Interviewer: The binder covers a mostly beta-stranded surface near the N-terminus of the target, a DUF4097 domain-containing protein from Streptococcus suis.

The target sequence is: MTIQDFQLFVENGDMLIENSHISLIRLLHINGEVAINQSTLTSPADITDTTRSILTVEDGDFKAENLKLEGKHGISNYDGSIDISLHPKTKTDIHIDASQNNLGIDLPTYSNPQATNYLYISTLDGELNIQ

The starting 74-residue minibinder is: MKITEYDTEDGNTVIIAGVLPKGSAISEVEVASSDKNAKITFDQDAETGEFSLIVELDPDDEGFNWVIVILKQS

Co-folded model of the target and the binder:
């Protein structure tokens, strides 16, 4: 038996995740900053719906440095900025879709529609920076 | 808060562990799961700010298994 869905809800305060490996993350953070640094997020290869592996920050910034991604993931917030720096190995095999204020944006040149790993990024009211 | 563990173990157990800033504490823990008899273990040390939550589901339960955790800080 394997747990297929694990959701974590945190209402207030800043959250820091670093030097960690997280499988099938689903996090809703209401107010405050979330930072994920030097970490790896994985999801099962057969997940086709990014809502199972999603990080949502409603009111606050999301930041990540040196982020590794394996599988399909989504990161979004409503009111705040998203600033993501991907690990170099992730850049070699990643397909990125991104939206700011419900409008598509220019993607990093390394984004490859044929990649096996996938990242959807969305912010409604804030800046979106992907490196 | 700093998260030190956010993982599943043995396929039937989830663990969240971390450290809160001085003066903060986890004031509420709410857990829901597909197993109504899940075993929930929560520990918190006010001096260090360390906390841990472990939720264990019945390992023989087949089908779609899920866990939802809500943490509230004071």
């Amino acid at each position: 038996m394997t747990i297929q869905d694990f959701q974590l809800f945190v209402e207030n305060g800043d959250m820091l995740i670093e030097n960690s490996h997280i499988s099938l993350i689903r996090l809703l953070h209401i107010n405050g900053e979330v930072a994920i640094n030097q970490s790896t997020l994985t999801s099962p290869a057969d997940i086709t719906d990014t809502t199972r592996s999603i990080l949502t920050v409603e009111d606050g910034d999301f930041k990540a440095e040196n982020l590794k991604l394996e599988g399909k993931h989504g990161i979004s917030n409503y009111d705040g900025s998203i600033d993501i720096s991907l690990h170099p190995k992730t850049k070699t095999d990643i397909h990125i879709d991104a939206s700011q204020n419900n409008l598509g944006i220019d993607l990093p040149t390394y984004s490859n529609p044929q990649a096996t790993n996938y990242l959807y990024i969305s912010t409604l009211d804030g800046e979106l920076n992907i490196q | 808060m700093k998260i030190t563990e956010y993982d599943t173990e043995d396929g039937n157990t989830v663990i969240i562990a971390g450290v809160l800033p001085k003066g903060s504490a986890i004031s509420e823990v709410e857990v829901a799961s597909s197993d109504k008899n899940a075993k929930i273990t929560f520990d918190q040390d006010a001096e260090t700010g360390e906390f841990s939550l472990i939720v264990e589901l019945d390992p023989d339960d087949e089908g779609f298994n899920w866990v939802i955790v809500i943490l509230k800080q004071s």

How do they meet?

Designer: Every structure and binding outcome here is computed, not measured. Binder strand 6 pairs backbone to backbone with target Q4 through F9, and strand 1 with target D14 and L16. Hydrophobic side chains cover target I3, F6 and L8.

Interviewer: With Y6L and I70Y, does the binder hold on as well as before?

Designer: Yes, and far better in the prediction. Binder L6 keeps target F6 and L8 but trades I22 and I25 for L24. Binder Y70 retains the contact with target F9 and adds a hydrogen bond to E11. This design alone cannot divide the credit. It becomes the parent sequence, which further mutations build on until something outranks it.

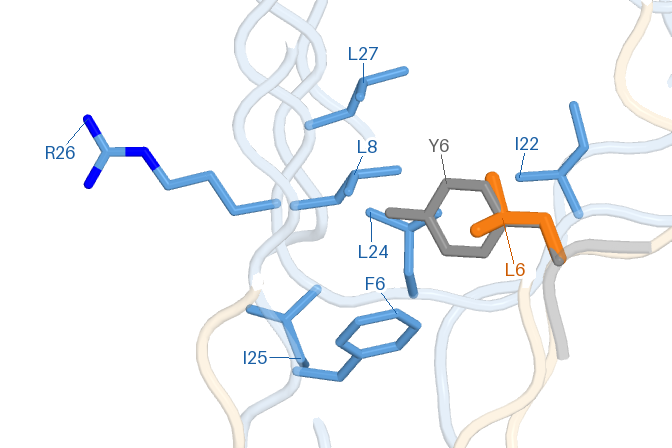
Y6L near target F6, L8, I22, L24 and I25, with the old side chain gray, the new orange and target residues blue. These views use one predicted model apiece and draw its polar contacts as dashes; some don't hold up in repeat predictions, and the text doesn't count them.

Interviewer: What is the consequence of N12V with L57M?

Designer: Predicted binding is essentially unaltered, so neither is kept. Binder V12 only grazes target M1, where asparagine rests against it, while M57 preserves leucine's hydrophobic contact with target I3.

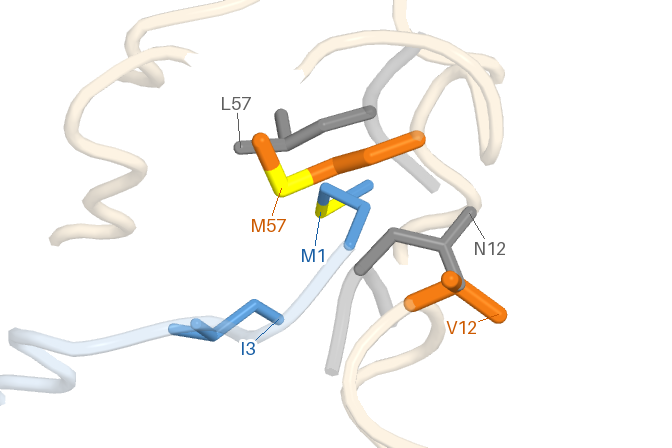
N12V and L57M beside target M1 and I3.

Interviewer: Which binds more tightly, the parent sequence or a design with T8I, N65H and Q73L?

Designer: The new design is predicted to, and all three carry forward. Binder I8 reaches target I3 as well as F6, H65 keeps asparagine's backbone bonds, and L73 now leans on target N12. Added nonpolar contact may help, though no mutation is isolated.

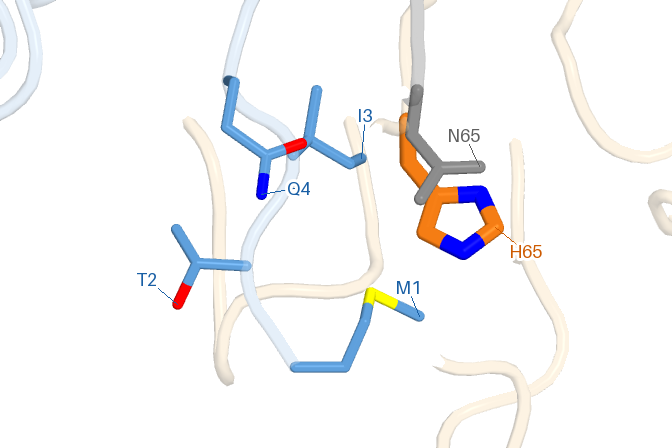
N65H beside target M1, T2, I3 and Q4.

Interviewer: Is L73R deleterious?

Designer: Yes, computed binding falls, so leucine stays. Arginine still pairs with the backbone of target E11 but shifts toward G13, losing its hydrogen bond and packing with target N12, which may explain the cost.

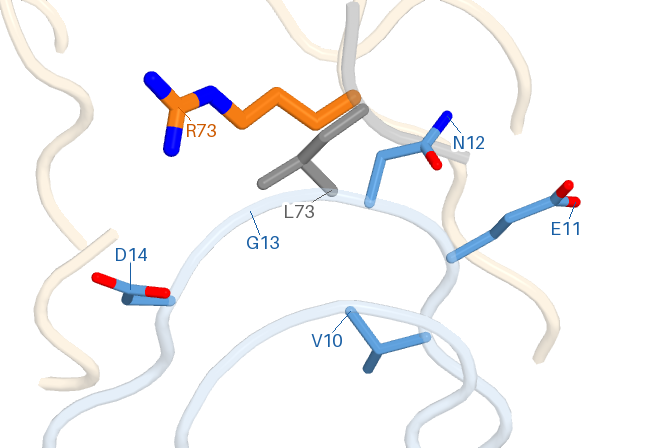
L73R near target E11, N12 and G13.

Interviewer: Does K22D hold on as well as the parent sequence?

Designer: Yes, about as well in the model, and it is not adopted. Neither side chain at this loop position makes lasting contact with the target, so reversing the charge probably matters little.

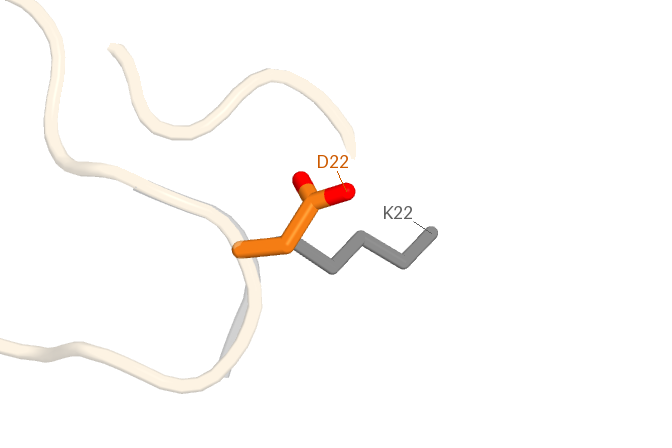
K22D, with no target residue close enough to draw.

Interviewer: How would you summarise W66R?

Designer: Predicted binding is much the same, and tryptophan stays. Arginine still lies against target D5 and adds a salt bridge to it, perhaps offset by the cost of stripping water from the charges.

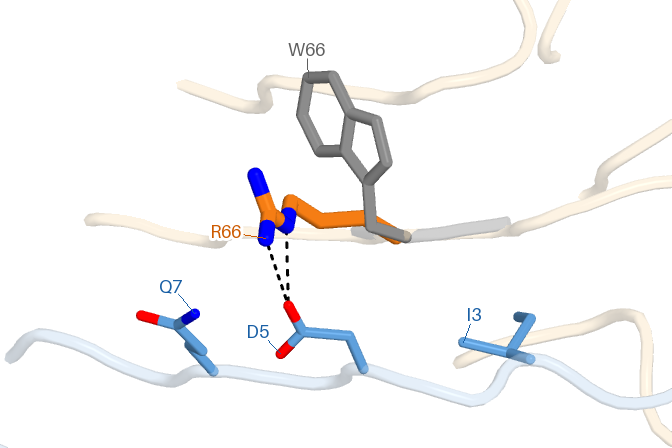
W66R near target I3, D5 and Q7.

Interviewer: Compare N12F plus Y70L with the parent sequence. Which is tighter?

Designer: The parent sequence, by prediction. Binder F12 still touches target M1. Binder L70 reaches target F9 and E11 but cannot make tyrosine's hydrogen bond, and binder L73 loses its backbone bond to E11. Those losses are plausible causes, though N12F may contribute.

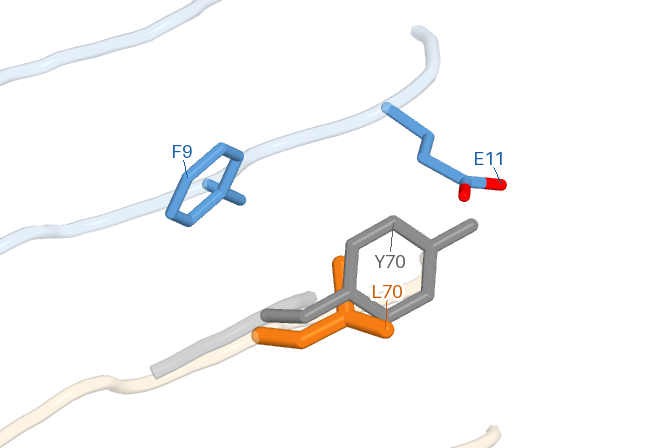
Y70L beside target F9 and E11.

Interviewer: Are K2R, L6H and F64R harmful together?

Designer: Yes, modelled binding weakens. Binder R2 settles against target L16, and R64 gives up target D5 for a salt bridge with D46. Binder H6 puts a polar ring among target F6, I22 and I25, possibly a poor match for that oily patch, but the effects cannot be separated.

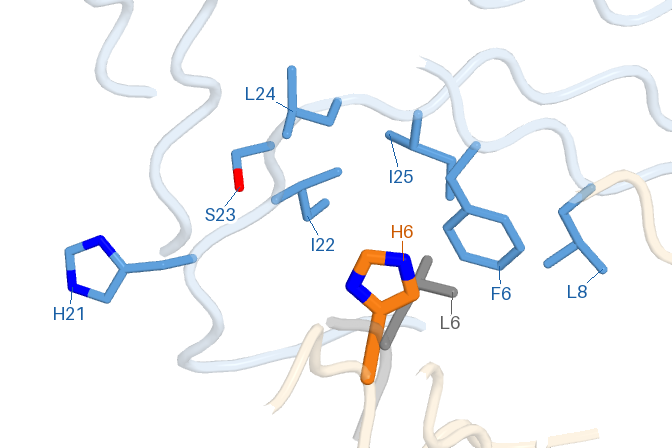
L6H among target F6, I22, L24 and I25.

Interviewer: Does the binder keep its hold with H65M and V69F?

Designer: No, its predicted hold is far weaker. Binder M65 adds target I3 and F69 adds target F6, with their backbone bonds intact, but binder V67 loses target I3 and binder N12 loses target M1. The larger ring at 69 may crowd the interface, although either mutation could be responsible.

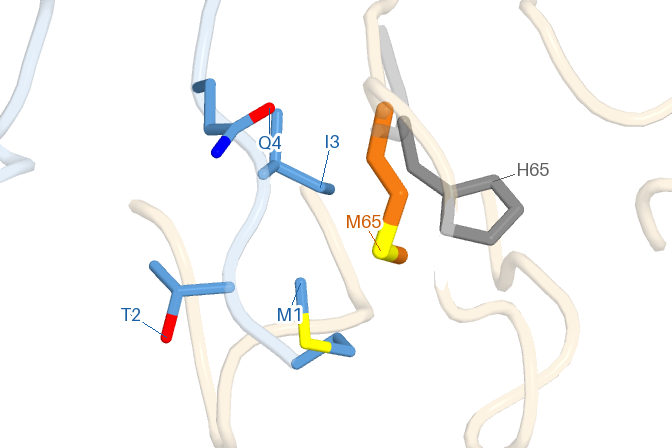
H65M beside target M1, I3 and Q4.

Interviewer: What do M1L and G11D do to binding?

Designer: They reduce it in the prediction. Binder L1 keeps its backbone bonds and target M15 but no longer reaches target V10. Binder D11 gains target T2, yet replacing a flexible glycine might strain the loop. Either could account for the drop.

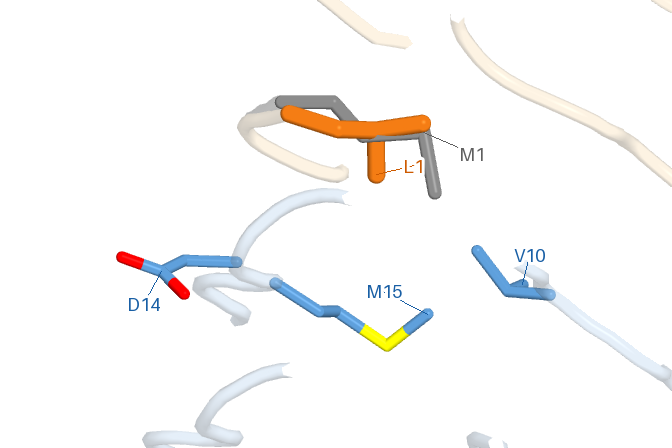
M1L near target V10, D14 and M15.

Interviewer: Which binds better, I8E with Y70F or the parent sequence?

Designer: The parent sequence is expected to. Binder E8 hydrogen-bonds to the backbone of target I3, but loses target F6 and brings a charge to a hydrophobic spot. Binder F70 retains the packing but lacks the hydroxyl that bonds to target E11. Both may cost something.

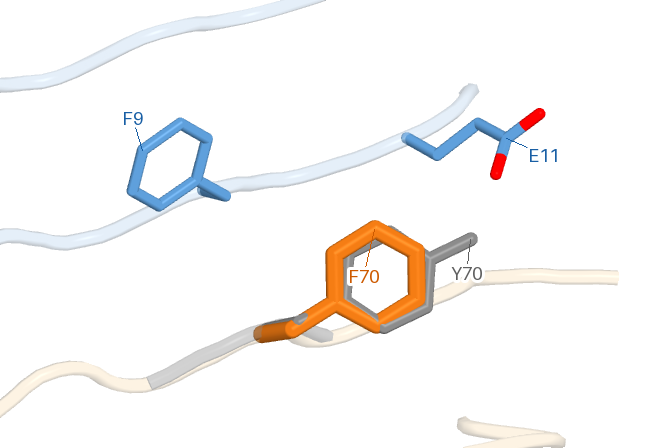
Y70F beside target F9 and E11.

Interviewer: Is the combination of M1D, F64D and Y70D deleterious?

Designer: Yes, severely, according to the prediction, which gives no reliable placement for the binder. The original side chains cover target V10, M15, Q4, D5, F9 and E11. Short, acidic aspartates would probably sacrifice that packing and repel target D5 and E11.

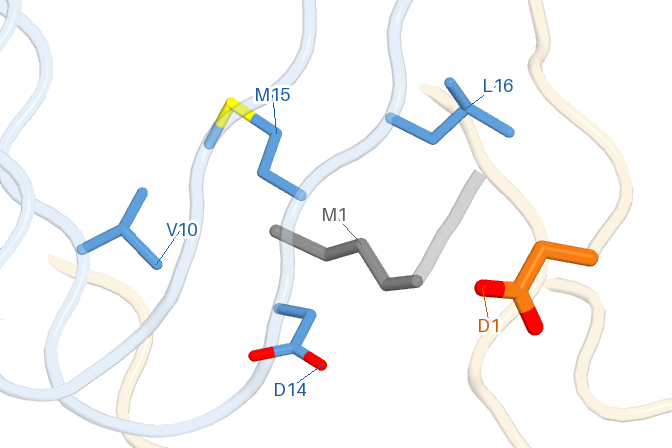
M1D laid onto the parent sequence's pose, near target V10, D14 and M15.

Interviewer: Does L6Y hold on as well as before?

Designer: Yes, and even better in the model, making this the new parent sequence. Leucine here touches target F6, I22 and L24, whereas tyrosine spans target F6, L8, I17, I22 and I25, apparently filling the patch more fully. Since this restores the starting residue, I70Y probably drives the first design's gain.

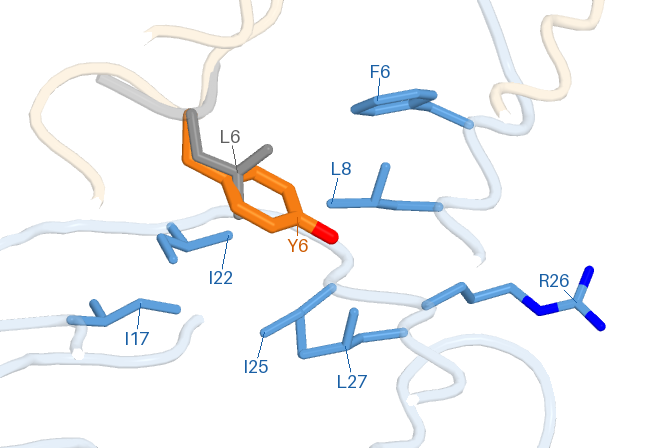
L6Y among target F6, L8, I17, I22 and I25.

Interviewer: What follows from I3P with T13S?

Designer: Greatly reduced predicted binding, with no dependable bound structure. Binder I3 sits against target M15 and I17 and pairs with the L16 backbone, while binder T13 only brushes target I3. Proline lacks an amide hydrogen and disrupts strands, making it the likelier cause.

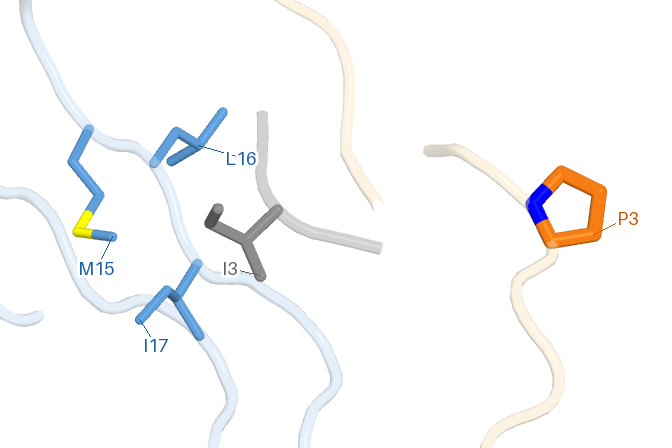
I3P laid onto the parent sequence's pose, beside target M15, L16 and I17.

Interviewer: Between N12M with L73Q and the parent sequence, which is tighter?

Designer: Neither; their predictions look equivalent, so the parent sequence stands. Binder M12 adds target T2, and Q73 keeps leucine's contacts with target E11 and N12. Position 73 therefore seems not to need a hydrophobic residue.

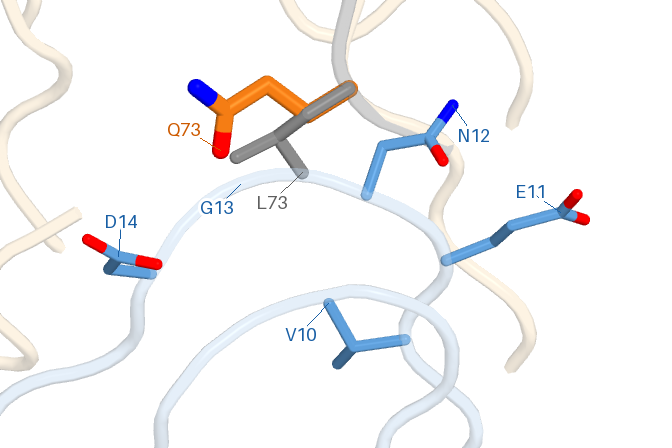
L73Q near target E11, N12 and G13.

Interviewer: Do D58S, L71K and L73K hurt binding?

Designer: Yes, the computed loss is large, and the binder's position becomes uncertain. In the parent sequence, binder D58 hardly reaches target M1, L71 rests on target L8, and L73 on target N12. A charged lysine against hydrophobic L8 is a reasonable suspect, though it is not isolated.

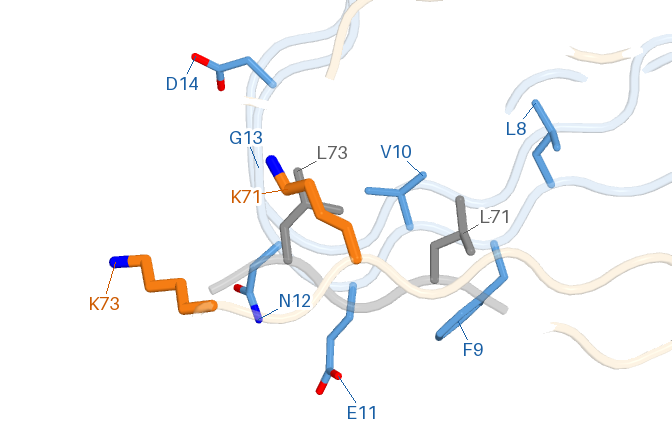
L71K and L73K along target L8 through D14.

Interviewer: Does the binder hold on as well with L71F?

Designer: No, it is predicted to hold far less well. Phenylalanine keeps target L8 and the backbone bonds, so its own contacts don't explain the drop. Elsewhere, binder M1 loses target V10 and binder I68 loses target Q7 while other contacts form, suggesting that the ring forces a rearrangement.

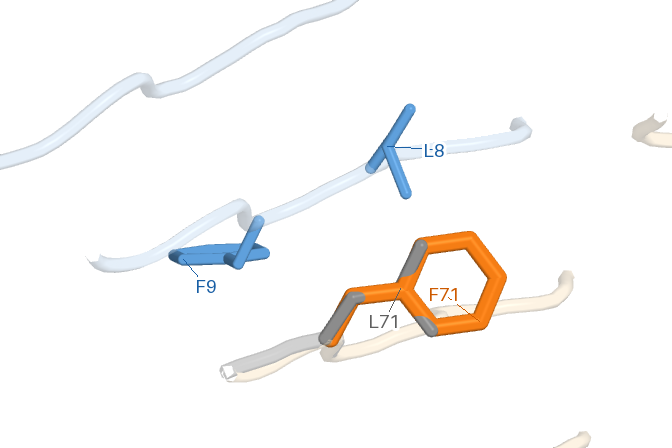
L71F beside target L8 and F9.

Interviewer: How would you sum up H65I?

Designer: Modelled binding is about unchanged, and histidine stays. Isoleucine keeps the backbone bonds to target Q4 and D5 and picks up target I3 as binder V67 loses it, possibly an even trade. This tolerance hints that V69F is the trouble in its pairing with H65M.

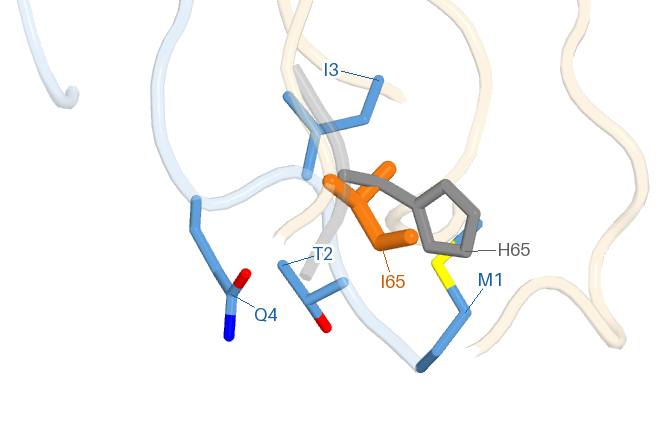
H65I beside target M1, I3 and Q4.

Interviewer: Which design ranks highest overall?

Designer: The one carrying T8I, N65H, I70Y and Q73L, with tyrosine back at position 6. It has a confidently modelled interface and is predicted to bind far better than the start.

Its sequence is: MKITEYDIEDGNTVIIAGVLPKGSAISEVEVASSDKNAKITFDQDAETGEFSLIVELDPDDEGFHWVIVYLKLS

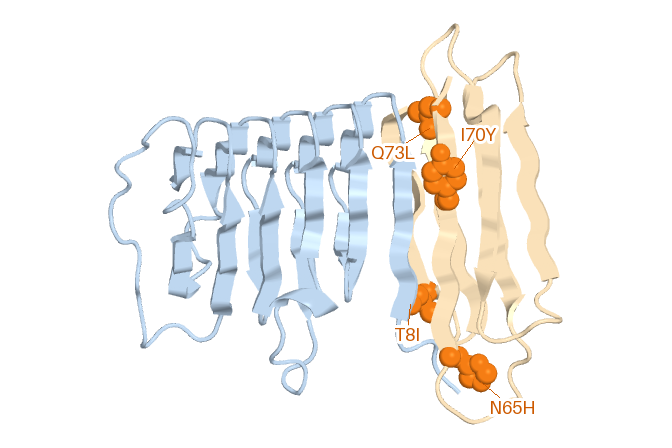
The whole complex, with the target pale blue, the binder pale orange and side chains that differ from the start as orange spheres.

Interviewer: What does this target want from a binder?

Designer: The predictions favor intact strand pairing through binder positions 1, 3, 65, 67, 69, 71 and 73, backed by well-fitted hydrophobic side chains. They prefer tyrosine to leucine at 6, over the patch around target F6 and L8, but leucine to phenylalanine at 71. Combined mutations also point to tyrosine at 70, bonding to target E11, and more tentatively to binder M1, I3, I8 and V69. Leucine or glutamine suits 73, while 22, 65 and 66 tolerate some change.

They disfavor arginine at 73 and extra bulk at 71, and probably also bulk at 69, proline in strand 1, charges against the hydrophobic patch, and acidic residues facing target D5 and E11.